# Side-chain substitutions in a minibinder against a Nocardia phosphopantetheine-binding protein

The surface covered by the binder was a largely helical face of a Nocardia phosphopantetheine-binding protein, where leucines and valines lay among acidic residues and flanking loops. The binder was a helical miniprotein of 88 residues. Nothing was assayed: all structures and effects on binding were predicted by a model.

Target sequence: MANETPTFHIVRQRLSEVLQIDETAIEPEAMLLALPGVDSLRLVEVVVRVENDLGVSLLNQEESLLKVRTVADLADLAELTERSR

Starting binder sequence: EEEEEEEAFLFLVEFRIALLEYIVRRLERAAERNEENREEVEELLEKIREGLREIRRRAGSGDEEEVVKAFREILKHIRMLWRVLSRR

Each candidate was made from the running best and compared with it. Substitutions always refer to the binder.

## 1. L19Y+R72Y+R87A

Following L19Y+R72Y+R87A, predicted binding to the target was enhanced. The starting design had no reliable placement, whereas this candidate settled on the target. Binder Y19, in helix 1, packed against target V44, V47, E51, L59 and L65 and hydrogen-bonded to E51. Binder Y72, in helix 3, lay against target E63 and L66, while A87, in a loop, made no lasting contact.

Tyrosine can cover nonpolar surface while offering a hydroxyl to an acidic neighbor, which plausibly suited position 19, although no substitution was tested alone. The candidate became the running best.

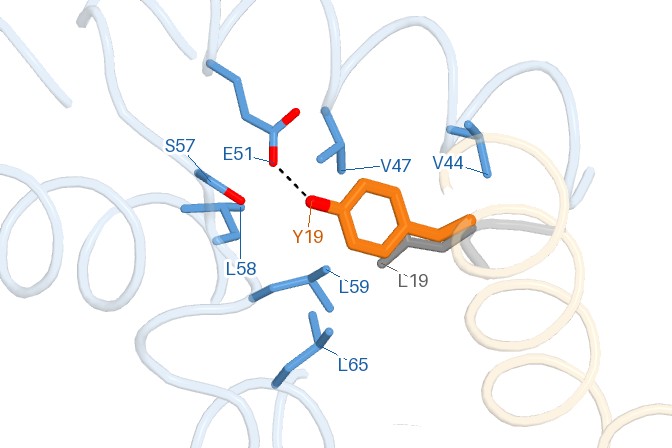
L19Y near target V44, V47, E51, L59 and L65, with the old side chain in gray, the new one in orange and target residues in blue. Here and below, any dashes link polar atoms that lie close in one sampled model; the text counts only contacts that most of the models share.

## 2. A8M

With A8M adopted, the binder was predicted to bind about as before. In helix 1, alanine had only grazed target L33 and R69, and methionine rested against L33. The added nonpolar contact brought no evident benefit, and A8 was retained.

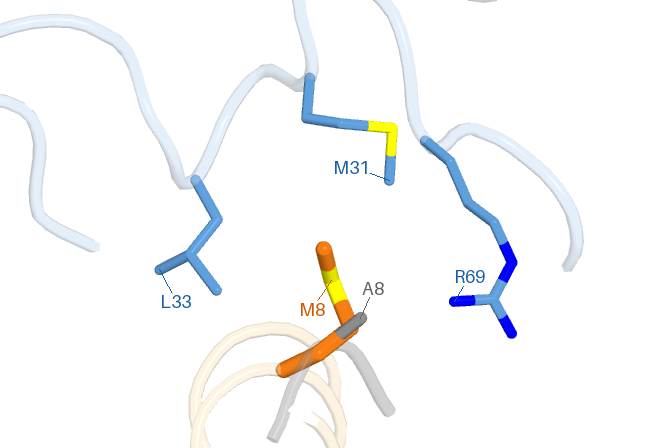
A8M near target M31, L33 and R69.

## 3. L12V

L12V on the binder lowered predicted binding relative to the running best. The helix 1 leucine had nestled against target V68 and R69; with valine, the complex could not be modelled reliably. Valine is shorter and less favorable in helices, so either reach or helix stability may have suffered. L12 was retained.

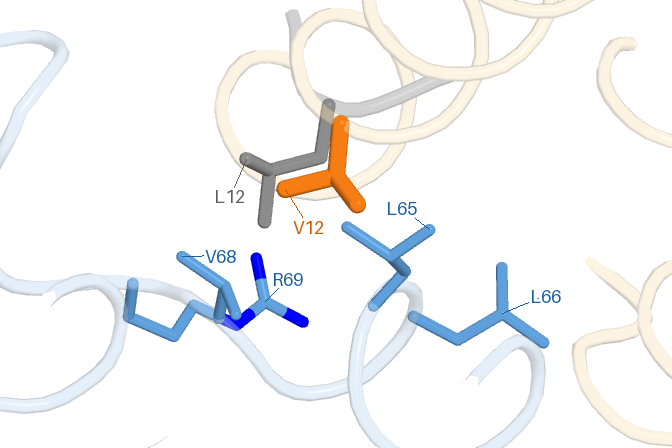
L12V near target L65, L66, V68 and R69.

## 4. L12E+Y22M+R79D

In the L12E+Y22M+R79D variant, the binder's predicted hold on the target was much weaker, and its placement was uncertain. Previously, binder L12 had contacted target V68 and R69, binder Y22 in helix 1 had covered target V48, and binder R79 in helix 3 had formed a salt bridge with target E62.

The substitutions charged a nonpolar position, removed a ring and put an acid where it could repel target E62. Any of these could have contributed, and none was kept.

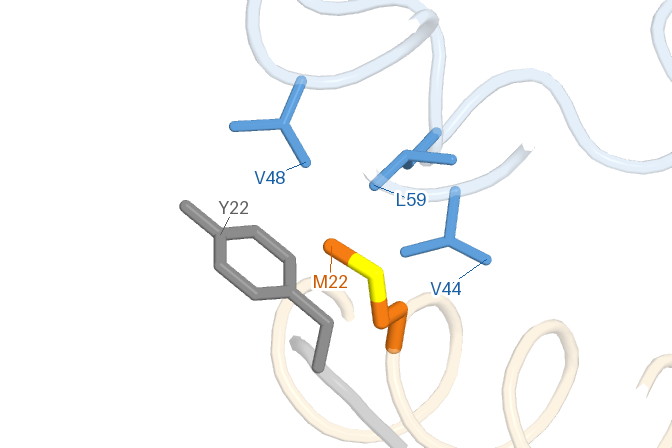
Y22M near target V44, V48 and L59.

## 5. F15E

Following F15E, predicted binding was sharply reduced. The helix 1 phenylalanine had sat on target L43, V44, V47 and L65, and the variant found no dependable binding mode. Burying a carboxylate among those nonpolar side chains would be costly, as would losing the ring's broad surface. F15 was retained.

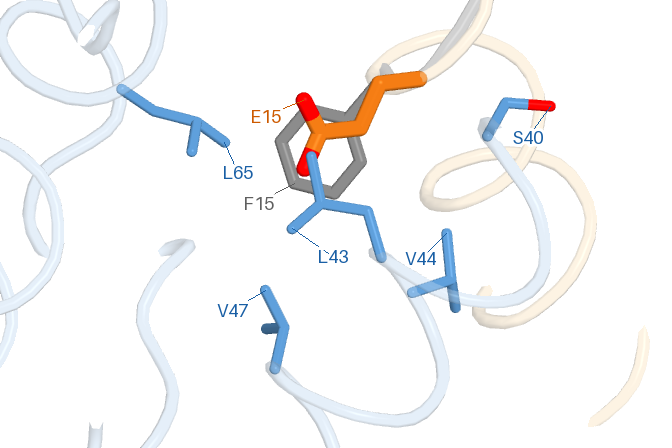
F15E, laid onto the earlier design's pose, near target S40, L43, V44, V47 and L65.

## 6. E14D+R79K

Once E14D+R79K was adopted, the binder was predicted to bind more tightly. Both substitutions conserved charge. Binder D14, in helix 1, brushed target S40 as glutamate had, and binder K79 kept the salt bridge to target E62.

The backbone of binder F15 gained a hydrogen bond to target S40, suggesting a small adjustment in fit that could not be assigned to either substitution. This candidate became the running best.

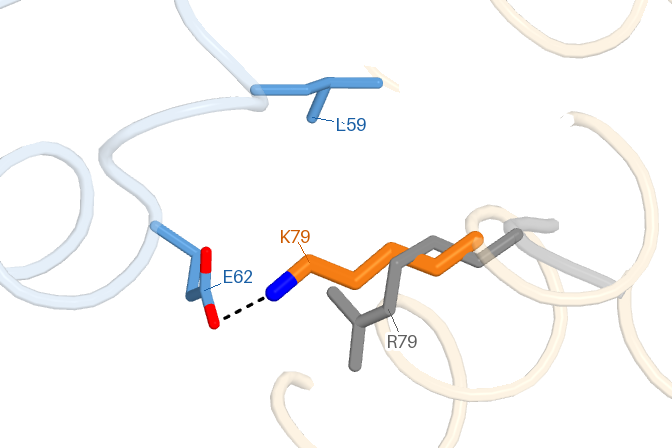
R79K near target L59 and E62.

## 7. F11L+F15D+Y22V

F11L+F15D+Y22V on the binder brought predicted binding far below the running best and left the complex poorly defined. Along helix 1, binder F11 had covered target L33, V38, D39 and L43; binder F15 had covered target L43, V44 and V47; and binder Y22 had met target V48.

Replacing these rings with smaller side chains, one of them charged, probably removed much of the nonpolar interface. The candidate was discarded.

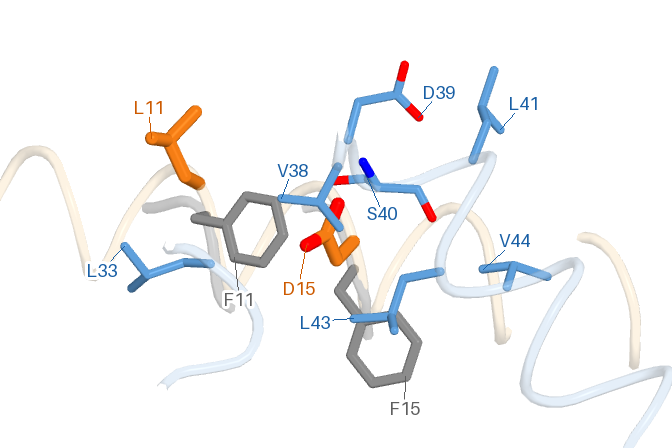
F15D and F11L, laid onto the earlier design's pose, near target L33, V38, D39, S40, L43 and V44.

## 8. F15L

In the F15L variant, the modelled hold on the target was much weaker. Phenylalanine had packed against target L43, V44 and V47, with its backbone bonded to S40, but leucine gave no trustworthy placement. Because leucine is also nonpolar, the result suggested that size and shape mattered here as well as hydrophobicity. F15 was again retained.

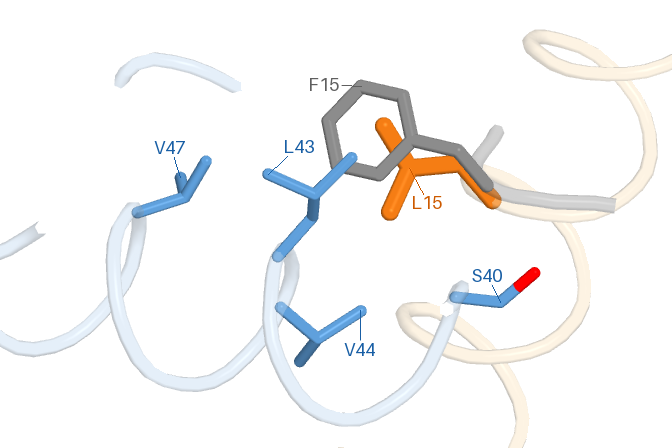
F15L near target S40, L43, V44 and V47.

## 9. A8F+F11M+D14R

Following A8F+F11M+D14R, predicted binding was reduced. Binder F8 packed against target L33 and R69, and binder R14, like aspartate, only skimmed target S40. Binder M11 kept target L33 but lost V38, D39 and L43.

Binder L12 exchanged target R69 for L33, binder F15 traded its hydrogen bond to target S40 for simple packing, and binder Y19 lost target L59. The reduced coverage at position 11 was a plausible cause, though it was not isolated. The running best was unchanged.

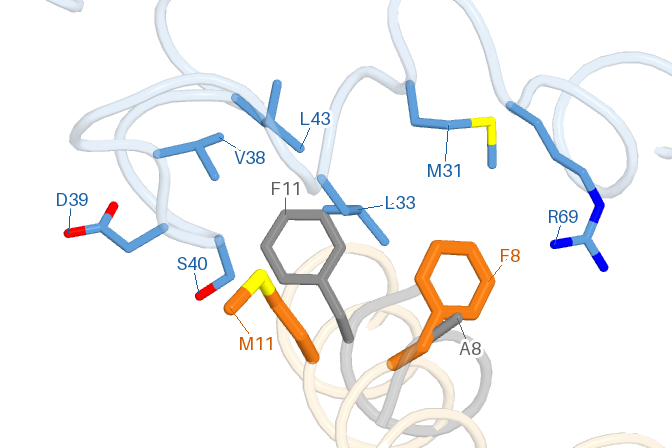
F11M and A8F near target M31, L33, V38, D39, S40, L43 and R69.

## 10. I48V+L75M+W82K

With I48V+L75M+W82K adopted, tighter binding was predicted. Position 48, in helix 2, stayed clear of the target. In helix 3, binder M75 reached target L59 in addition to E62, which leucine had already contacted. Binder K82 lightly touched target S57 and N60, where tryptophan had made no steady contact, and binder L12 lost target R69.

Methionine's longer, flexible chain may have helped, but the gain belonged to the set as a whole, which was carried forward.

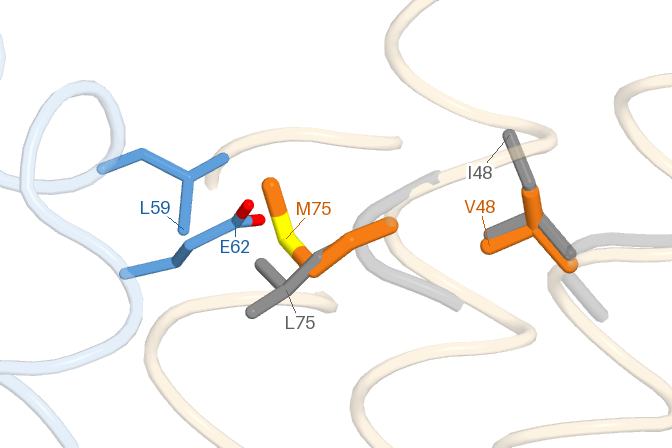
L75M and I48V, with target L59 and E62.

## 11. V67A

V67A on the binder raised predicted binding above the running best. Neither residue at this helix 3 position made persistent contact with the target, so the contacts did not explain the gain. Alanine's preference for helices might have steadied the binder. V67A was carried forward.

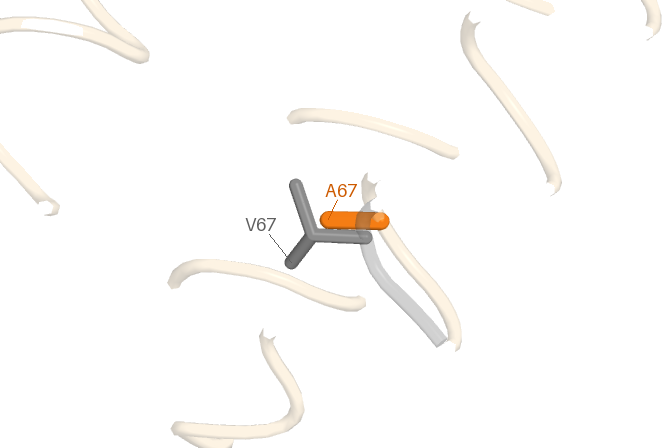
V67A, with no target residue close enough to be drawn.

## 12. R16I

In the R16I variant, the predicted hold on the target was stronger. The helix 1 arginine had packed against target L66 and hydrogen-bonded to its backbone, whereas isoleucine only just reached that residue.

Binder F11, L12 and A18 gained contacts with target L32, L66 and S40, respectively. Binder I23 and I78 lost target L59, and binder Y72 lost target E62. The smaller side chain may have let helix 1 seat differently, outweighing the lost hydrogen bond. This candidate became the running best.

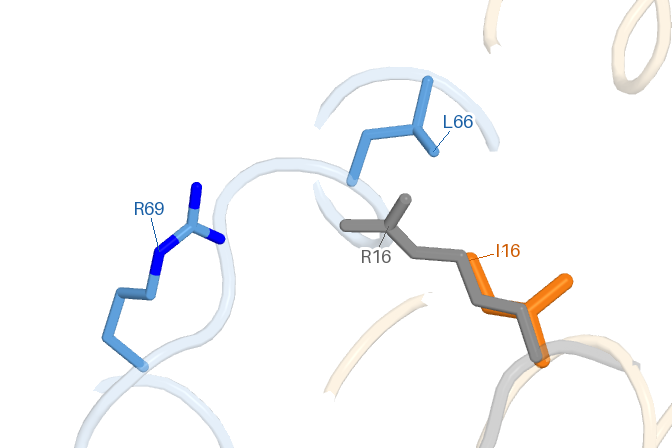
R16I near target L66 and R69.

## 13. F15L+I23V+F71Q

Following F15L+I23V+F71Q, predicted binding fell steeply, and no convincing complex was obtained. Binder F15 had covered target L43, V44 and V47, binder I23 in helix 1 had grazed target L59, and binder F71 in helix 3 had lain against target E62 and L66.

F15L alone had caused a large loss in candidate 8, so little could be inferred about the other substitutions. None was kept.

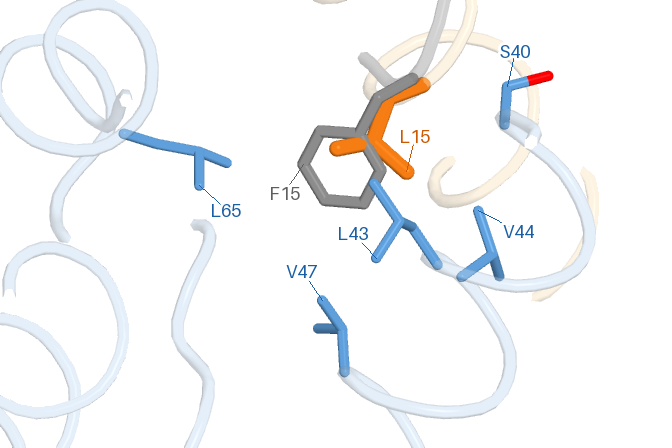
F15L near target S40, L43, V44, V47 and L65.

## 14. L20I+I74V

Once L20I+I74V was adopted, the binder was expected to bind more tightly. Binder I20, in helix 1, met target L59 as leucine had, and position 74, in helix 3, remained out of steady contact.

Binder I16 gained packing against target L65, and binder Y19 gained a hydrogen bond to the backbone of target L58 while losing V44. Binder A18 lost target S40. The benefit appeared to be indirect, and both substitutions were carried forward.

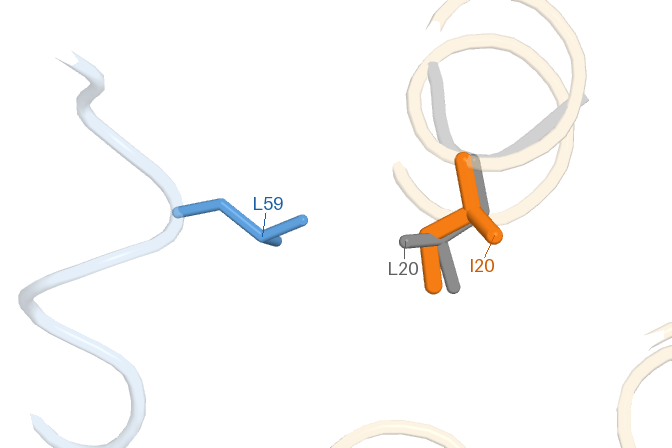
L20I near target L59.

## 15. E5A+E7D+F15M

E5A+E7D+F15M on the binder lowered predicted binding against the running best. In helix 1, E5A removed a salt bridge with target R69, while D7, like glutamate, only brushed target L33. Binder M15 kept target L43 and V44 but lost V47, and binder Y22 lost target V44.

The complex remained defined, unlike with leucine at position 15, perhaps because flexible methionine partly filled the ring's space. The lost salt bridge and thinner packing could both have contributed, and the candidate was set aside.

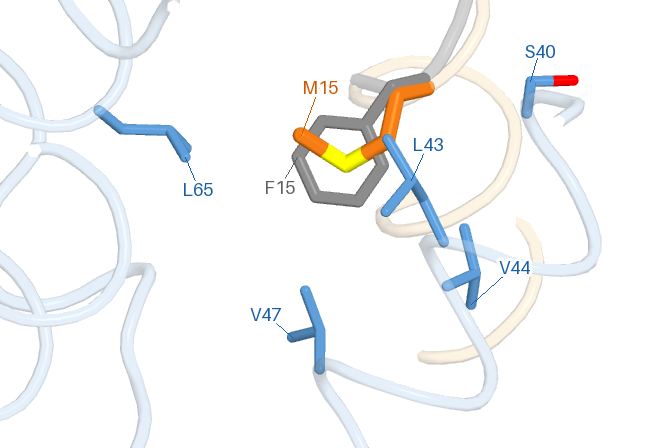
F15M near target S40, L43, V44, V47 and L65.

## 16. F71Y

In the F71Y variant, the predicted hold on the target was essentially unchanged. Tyrosine preserved the packing against target E62 and L66 and added a hydrogen bond to the E62 backbone, while binder I78 regained target L59. The cost of removing water from the hydroxyl may have offset the new bond. F71 was retained.

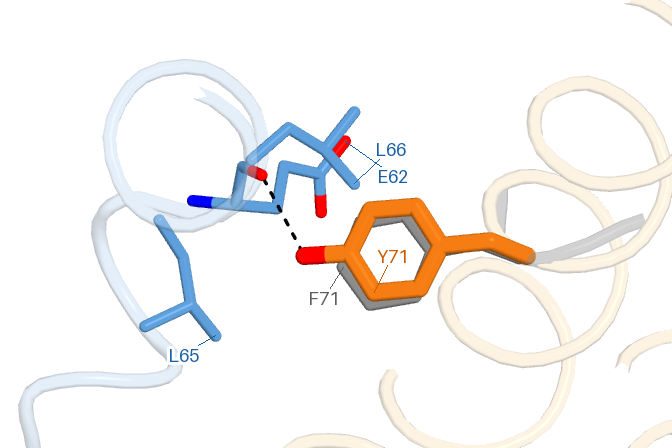
F71Y near target E62, L65 and L66.

## 17. F15D+M75R+K79Y

Following F15D+M75R+K79Y, predicted binding was greatly reduced, and the binder's position became uncertain. The substitutions replaced the ring covering target L43, V44 and V47 with an acid, charged the side chain lying against target L59 and E62, and removed the lysine paired with E62. Earlier results made F15D a likely contributor, though the effects were not separated. The candidate was discarded.

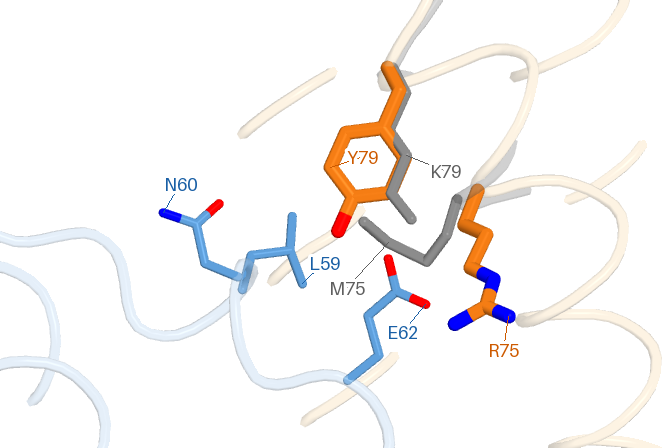
K79Y and M75R, laid onto the earlier design's pose, near target L59, N60 and E62.

## The resulting design and the target's preferences

Candidate 14 was the best overall, with a confidently modelled interface and far better predicted binding than the start. It carried E14D, R16I, L19Y, L20I, I48V, V67A, R72Y, I74V, L75M, R79K, W82K and R87A.

Final binder sequence: EEEEEEEAFLFLVDFIIAYIEYIVRRLERAAERNEENREEVEELLEKVREGLREIRRRAGSGDEEEAVKAFYEVMKHIKMLKRVLSAR

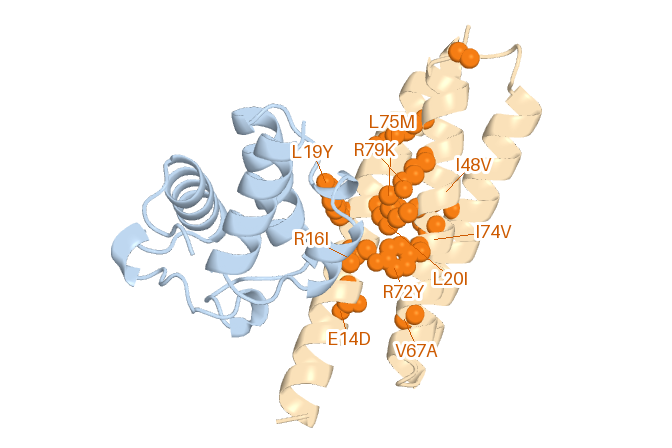
The final complex, with the target in pale blue, the binder in pale orange and side chains that differ from the start as orange spheres.

The predictions favored a row of aromatic side chains along binder helix 1. The clearest case was F15, over target L43, V44 and V47. Binder F11 covered the patch around target L33 and V38, binder Y22 covered target V44 and V48, and binder Y19 combined packing with hydrogen bonds to target E51 and the L58 and L59 backbone.

Around target L59, L65 and L66, the favored design placed aliphatic side chains at binder positions 12, 16, 20, 23, 68 and 75, and rings at 71 and 72. Complementary charges flanked this core, with binder E5 opposite target R69 and binder K79 opposite target E62, although neither pairing was tested alone.

The predictions disfavored shortening binder L12 and every replacement tried for F15, whether charged or nonpolar. Candidates that removed the ring at position 11 or 22, or the positive charge at 79, also fared worse, always alongside other substitutions. Extra contacts from methionine at position 8 or tyrosine at 71 brought no clear predicted gain.